# Designing a minibinder for a Burkholderia dolosa lectin domain

The target is the calcium-mediated lectin domain-containing protein of Burkholderia dolosa.

Target sequence: MSTAAAGNSDTQETIQLETGKKYGVTVLVNSTSLQTVNLYLDGGATPAHTFTGQATGPETSNMGTYVFTAGSTGKASITVTSGTQASALTLRDVVDDSVDFSMVVIGAGAPNSSPQLFNDVIIAVNGPL

Starting minibinder: MTIEKIIEELLLQKLKYFKSEKQLDVALEALLDFMKFAFGVPEETYDKIKKKFQKKFYKKFKQ

Here is the predicted structure of the unmutated complex.
């Protein structure tokens, strides 16, 4: 059973996954600035995976899906940068045990914007797969 | 860029990992809730978008 923790909205989102279960992370980029999305497992210093991309005009750029196995702690962390600037993140999640499903959606946006939006990068993690 | 296109792109990438129509339903609700928060989408458009994607993708799970 996967569970996501709310409240890590500054520059890193950390979610709790079921150790040893497979998850898929999908990334869409909706900004013409270069976006870098890093996935870290178990609090590691080196990303388990990195997506990079930028939108060309009005269309999003689809970075695809990376399938990964949750590590020994079950923790997965996401950071996003726009160019060299760390993006502000927000998280919404759903867990429905009756259908063995969870999905975490993370949005990234320019920090301290008015209004604050989280639509530069949309990240969705679902599982167990 | 429209909310519908973003949801569609995410669903197309993730559909093969959904095991049932109910998992699709939960995923749609999560995506629409997020888009309400992230883009300020009016709630009255949610039902139309949800039904559109249910109609489009439910056939994947029949039989």
């Amino acid at each position: 059973m996967s569970t996501a923790a709310a409240g890590n909205s500054d520059t890193q989102e950390t979610i709790q996954l079921e150790t040893g279960k497979k998850y898929g992370v999908t990334v869409l980029v909706n900004s013409t600035s270069l976006q870098t999305v890093n996935l870290y497992l178990d609090g590691g210093a080196t990303p388990a995976h990195t997506f990079t991309g930028q939108a060309t005009g009005p269309e999003t750029s689809n970075m695809g899906t990376y399938v990964f196995t949750a590590g020994s702690t079950g923790k997965a962390s996401i950071t996003v940068t726009s160019g060299t600037q760390a993006s502000a993140l927000t998280l919404r999640d759903v867990v429905d045990d009756s259908v063995d499903f969870s999905m975490v959606v993370i949005g990234a946006g320019a920090p301290n914007s008015s209004p604050q939006l989280f639509n530069d990068v949309i990240i969705a993690v679902n599982g167990p797969l | 860029m429209t909310i519908e296109k973003i949801i569609e792109e995410l669903l197309l990438q993730k559909l093969k990992y959904f095991k049932s129509e109910k998992q699709l339903d939960v995923a749609l609700e999560a995506l629409l809730d997020f888009m309400k928060f992230a883009f300020g989408v009016p709630e009255e458009t949610y039902d139309k978008i949800k039904k559109k994607f249910q109609k489009k993708f439910y056939k994947k799970f029949k039989q």

All structures and binding outcomes here are computed predictions, and none has been tested by experiment.

## The binder's loops and flanking contacts

M1N+F39H appears, in the model, to improve binding to the target. At the binder's N-terminus, M1 rests against target E59 and T60. N1 keeps those contacts and adds hydrogen bonds to target N30 and the backbone of P58, so a small amide plausibly suits this polar loop. In helix 2, H39 lies against target N119 just as F39 did. The new bonds point toward position 1, but neither swap is tested alone. Both are carried forward, and this candidate becomes the current lead.

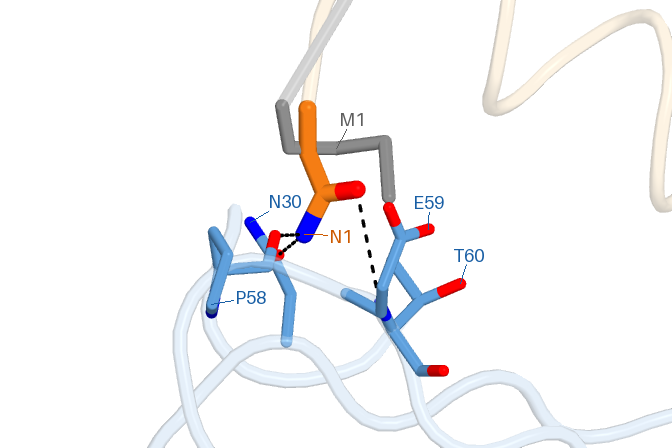
M1N beside target N30, P58, E59 and T60, with the old side chain in gray, the new one in orange and target residues in blue. Only one of the repeated predictions is pictured each time, with dashes for its possible hydrogen bonds; the text counts only contacts that most of the models share.

The predicted verdict on E9I+Q23L is greatly reduced binding. In the current lead, E9 of helix 1 touches target L28 and hydrogen bonds to T60. Q23 of helix 2 lies against target V99 and F101 and bonds to the backbone of V99 and D100. Neither hydrocarbon replacement can form such bonds. The candidate has no reliable bound structure, so we cannot inspect new contacts or divide the blame.

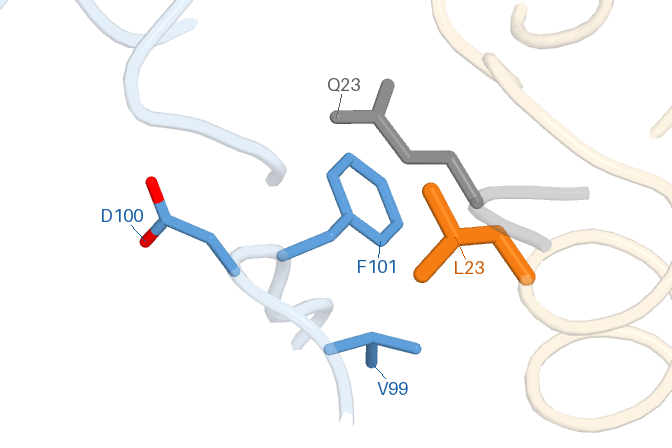
Q23L with target V99, D100 and F101.

With K19H, predicted affinity is similar to that of the current lead. K19, in the loop between the binder's helices, only grazes target P128 and L129, and H19 only grazes L129. A side chain this peripheral probably has little to gain or lose. The lead keeps K19.

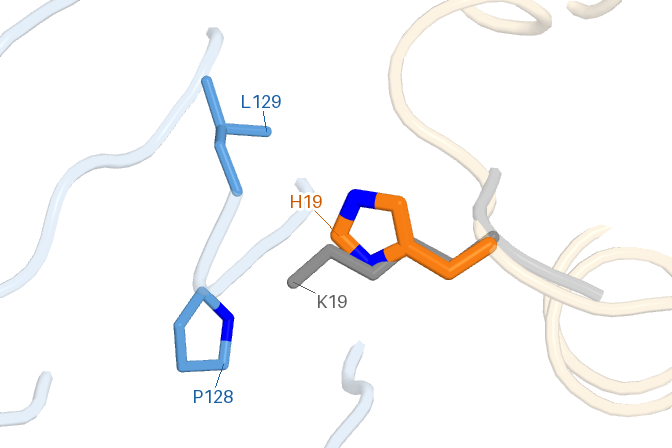
K19H near target P128 and L129.

## Helix 2 against the target's strands

Relative to the current lead, A27I+A30S greatly weakens the predicted association. Both alanines sit in helix 2 and touch target M103, with A27 also meeting F101 and A30 meeting V94. Afterward, I27 touches V94 and F101, S30 touches V94, and neither reaches M103. Contacts also shift elsewhere along both helices. A bulky branch and a polar hydroxyl may each disturb the close fit that methyl groups allow on this nonpolar patch.

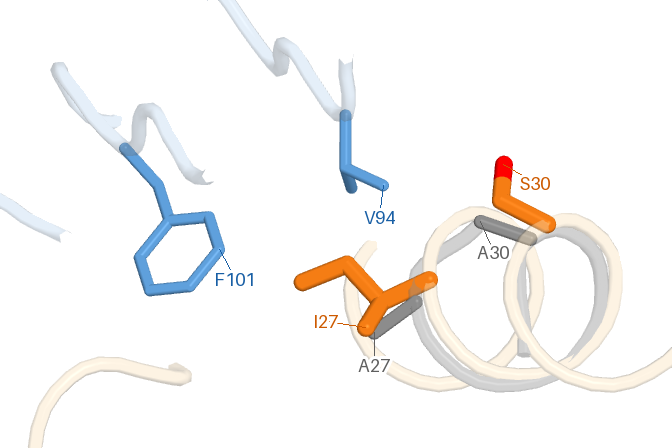
A27I+A30S with target V94 and F101, the old binder laid onto the new pose.

For Q23W+A27H, predicted binding is much lower, and the model cannot place the candidate with confidence. Tryptophan removes the amide that binder Q23 offers to the target backbone, while histidine puts a ring where A27 fits against target F101 and M103. Crowding is a reasonable inference, though either swap could be responsible.

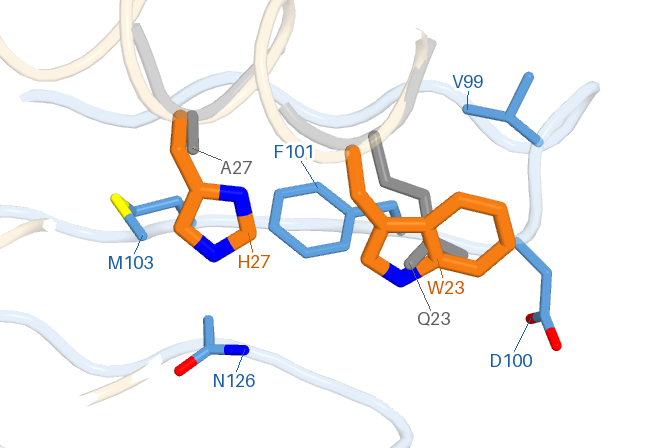
Q23W+A27H laid onto the earlier design's pose, with target V99, D100, F101, M103 and N126.

Q23E+F37D appears to impair predicted binding. Binder E23 still touches target F101 but loses V99 and the backbone hydrogen bonds. Farther along helix 2, F37 lies against target T90 and R92, whereas D37 gives up T90 and forms a salt bridge with R92. Meanwhile, binder D33 loses its own bridge to that arginine, so the candidate merely trades one ion pair for another while shedding other contacts.

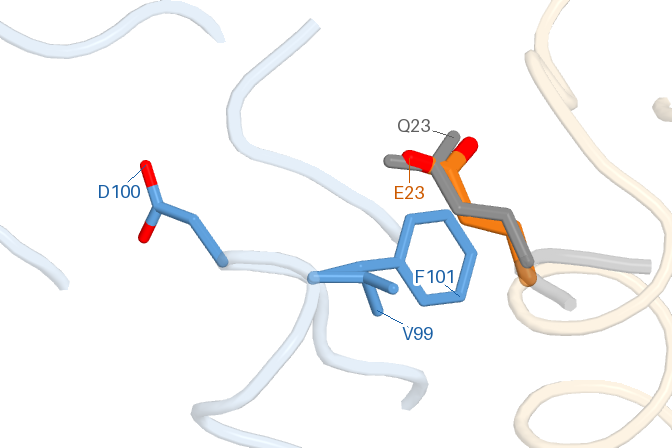
Q23E with target V99, D100 and F101.

The computed verdict on A27R is sharply reduced binding, with no dependable bound arrangement. This swap isolates binder position 27, where a methyl group nestles against target F101 and M103. Arginine is long and charged, and that snug, nonpolar spot probably offers it neither room nor a partner.

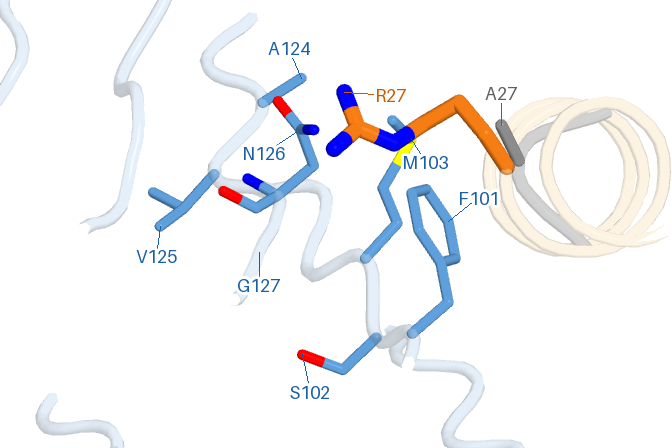
A27R laid onto the earlier design's pose, with target F101 to M103 and A124 to G127.

## Helix 1 near target E59 and N62

With K5E, predicted affinity is higher. K5, in helix 1, only brushes target E59, and E5 makes no lasting contact with the target. Nearby, binder E9 gains a hydrogen bond to target N62 and no longer sits close to the like charge of E59. The effect may be indirect, but the contacts do not settle its cause. This candidate becomes the current lead, carrying M1N+K5E+F39H.

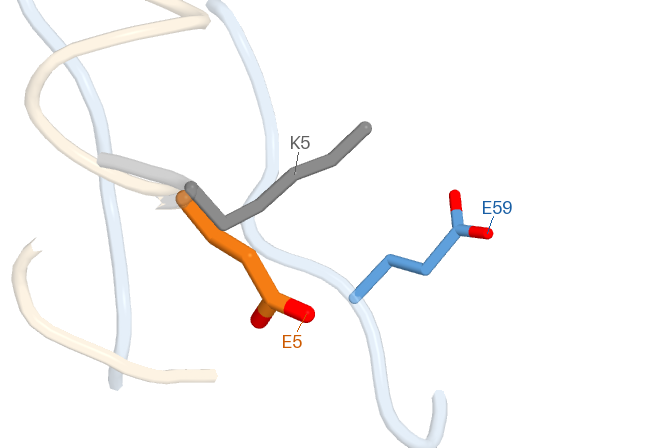
K5E near target E59.

Relative to the current lead, E9N leaves the predicted association about the same. Binder N9 keeps the contact with target L28 but lacks the hydrogen bond from E9 to target N62, while binder Q13 packs newly against N62. Neither that bond nor a negative charge seems essential at position 9. The lead keeps E9.

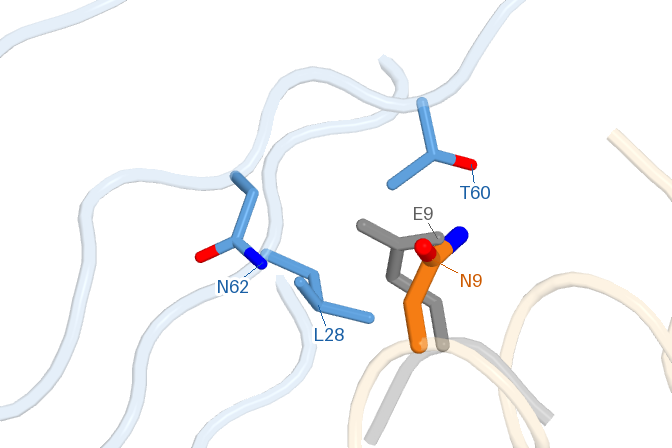
E9N with target L28, T60 and N62.

## The middle of helix 2

For L31E, predicted binding is far lower. Binder L31 lies against target M103 and V105, but E31 retains only M103, and binder F18 loses its own contact with that methionine. A carboxylate is costly to strip of water, and these nonpolar side chains offer nothing in return, which likely explains the drop.

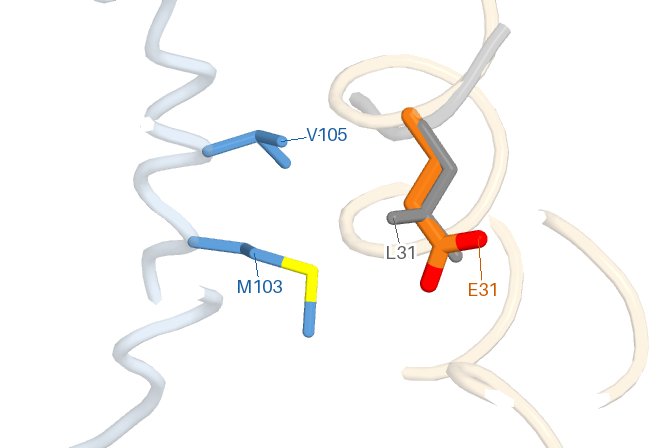
L31E with target M103 and V105.

A27K appears to impair binding severely in the model, which finds no trustworthy placement for the candidate. Lysine, though flexible, again brings length and charge to the spot against target F101 and M103. Every candidate that enlarges binder A27 fares much worse, including the one with nonpolar isoleucine. Limited space is thus the simplest shared explanation, although only arginine and lysine are tested alone.

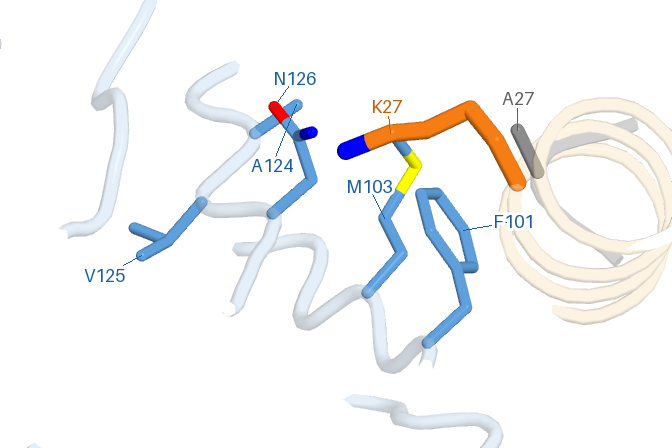
A27K laid onto the earlier design's pose, with target F101, M103, A124, V125 and N126.

## The outer contacts of both helices

The predicted verdict on N1M+F37E is reduced binding. Restoring the binder's methionine exchanges the hydrogen bond to the backbone of target P58 for packing against E59 and T60. E37 touches target R92, as F37 does, but forms no salt bridge. Binder K14 and A27 also lose touch with target M103. The result fits a preference for N1, for F37, or for both.

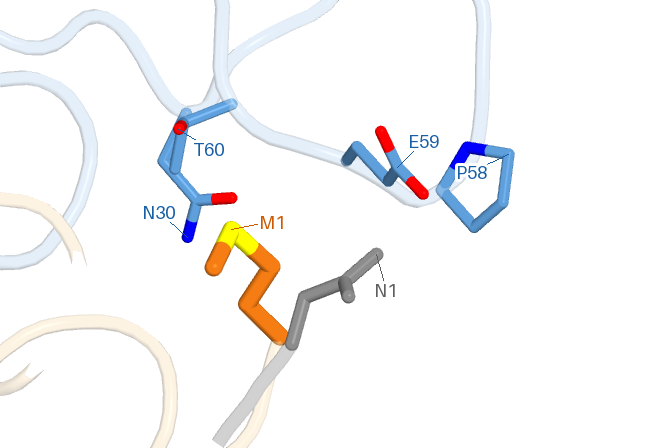
N1M with target N30, P58, E59 and T60.

With Q13E+Q23E, predicted affinity is lower. In helix 1, Q13 lies against target T26 and G64 and hydrogen bonds to N62 and T65. E13 preserves all of this and adds a bond to the T65 backbone. Binder E23, however, loses both its packing and its backbone bond with target V99. The visible damage is at position 23, though the pair cannot tell us what Q13E does alone.

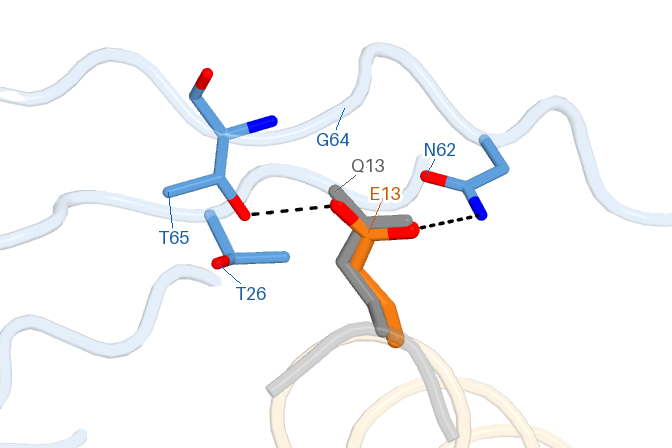
Q13E with target T26, N62, G64 and T65.

Relative to the current lead, Q23E alone greatly weakens the predicted association. Again the side chain keeps target F101 and loses V99, and binder A27 also loses touch with F101. Glutamine can donate a hydrogen bond to a backbone carbonyl, whereas charged glutamate, nearly the same shape, cannot. Acidic target D96 and D100 nearby may add repulsion. The contacts do not explain why the drop is larger here than in the paired candidates containing Q23E.

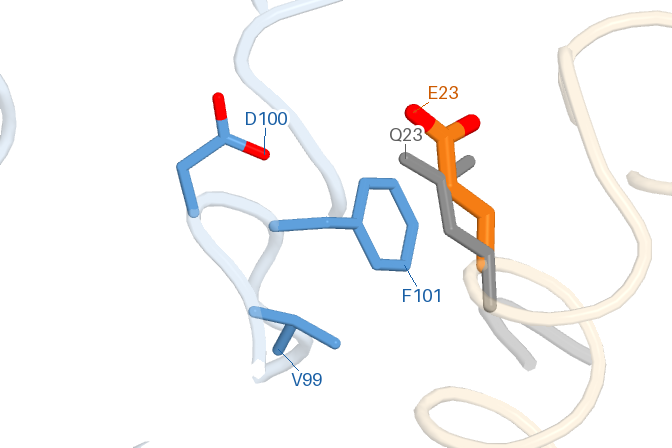
Q23E with target V99, D100 and F101.

For F37D alone, predicted binding is lower. Binder D37 replaces the ring's packing against target R92 with a salt bridge, while binder E29 loses contact with target V94 and A30 with M103. An ion pair near the edge of an interface competes with water, and it may be worth less here than a broad aromatic face against the arginine.

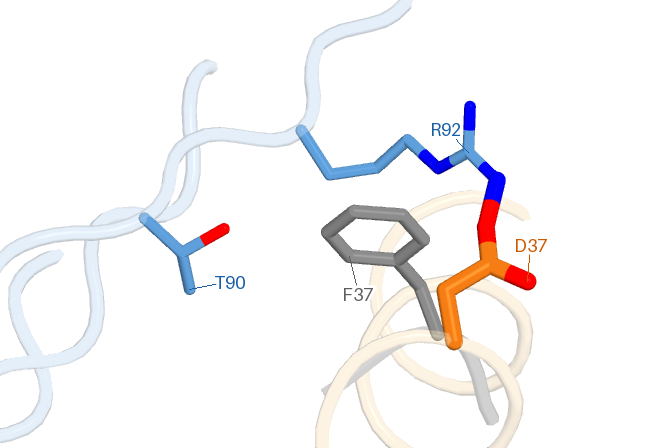
F37D with target T90 and R92.

E9D appears to impair binding in the model. The shorter binder side chain hydrogen bonds to target T60 but gives up N62 and the packing against L28. Asparagine is equally short and also lacks the N62 bond, yet it keeps L28 and is tolerated. The lost L28 contact, perhaps combined with a charge held closer to the helix, is therefore the likelier cause.

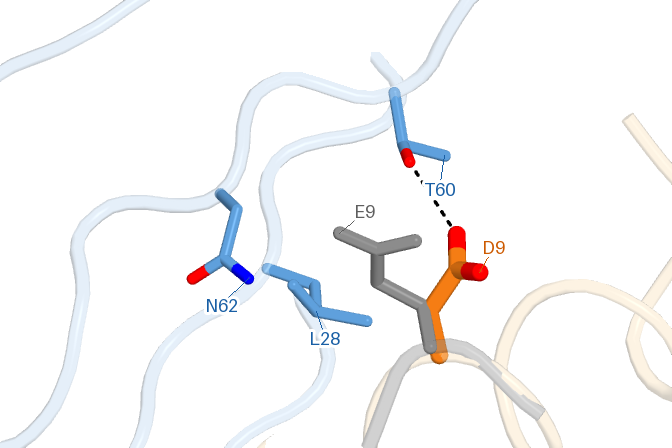
E9D with target L28, T60 and N62.

The computed verdict on L10A+F37L is reduced binding. In helix 1, L10 fills the space against target T26, L28 and I122, whereas A10 scarcely reaches L28. Binder L37 still lies against target R92. The lost packing at position 10 is the clearer change, but removing the ring at position 37 may also contribute.

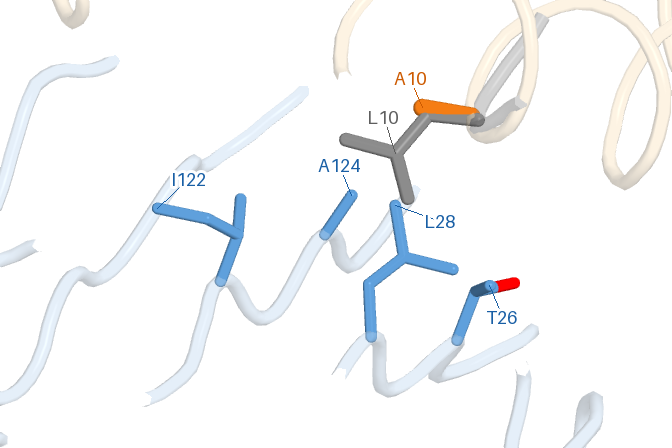
L10A with target T26, L28, I122 and A124.

## The whole interface

The best design overall carries M1N+K5E+F39H. It is predicted to bind far better than the starting design, with a confidently modelled interface.

Final minibinder: NTIEEIIEELLLQKLKYFKSEKQLDVALEALLDFMKFAHGVPEETYDKIKKKFQKKFYKKFKQ

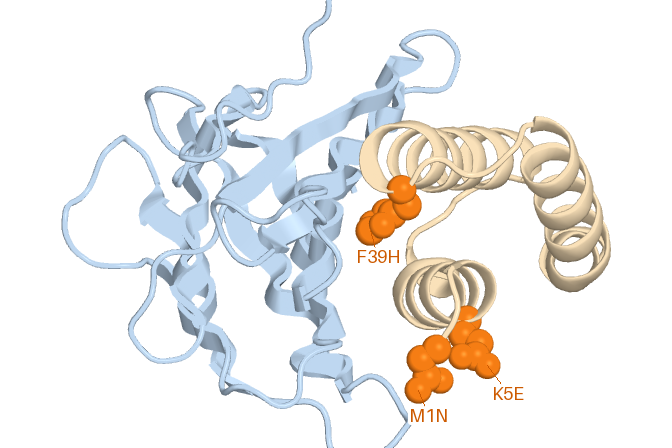
The final complex, with the target in pale blue, the binder in pale orange and side chains that differ from the start as orange spheres.

The predictions favor a close nonpolar fit between helix 2 and target V94, F101, M103 and V105. That means a small alanine at binder position 27, a hydrophobic leucine at 31 and probably alanine at 30. Beside this patch, position 23 favors glutamine, which can donate a hydrogen bond to the target V99 backbone. At position 37, phenylalanine against target R92 fares better than aspartate, even with the latter's salt bridge.

On helix 1, the predictions support leucine at position 10 and a residue at 9, glutamate or asparagine, that maintains contact with target L28. They favor glutamate over lysine at 5, and N1 and H39 as a pair. Binder Q13 and K14 supply hydrogen bonds to the target's strands, Y17, F18, V26 and F34 supply packing, and D33 pairs with target R92, though none is tested individually.

The models argue against bulk at binder position 27, acidic side chains at 23, 31 and 37, and aspartate at 9.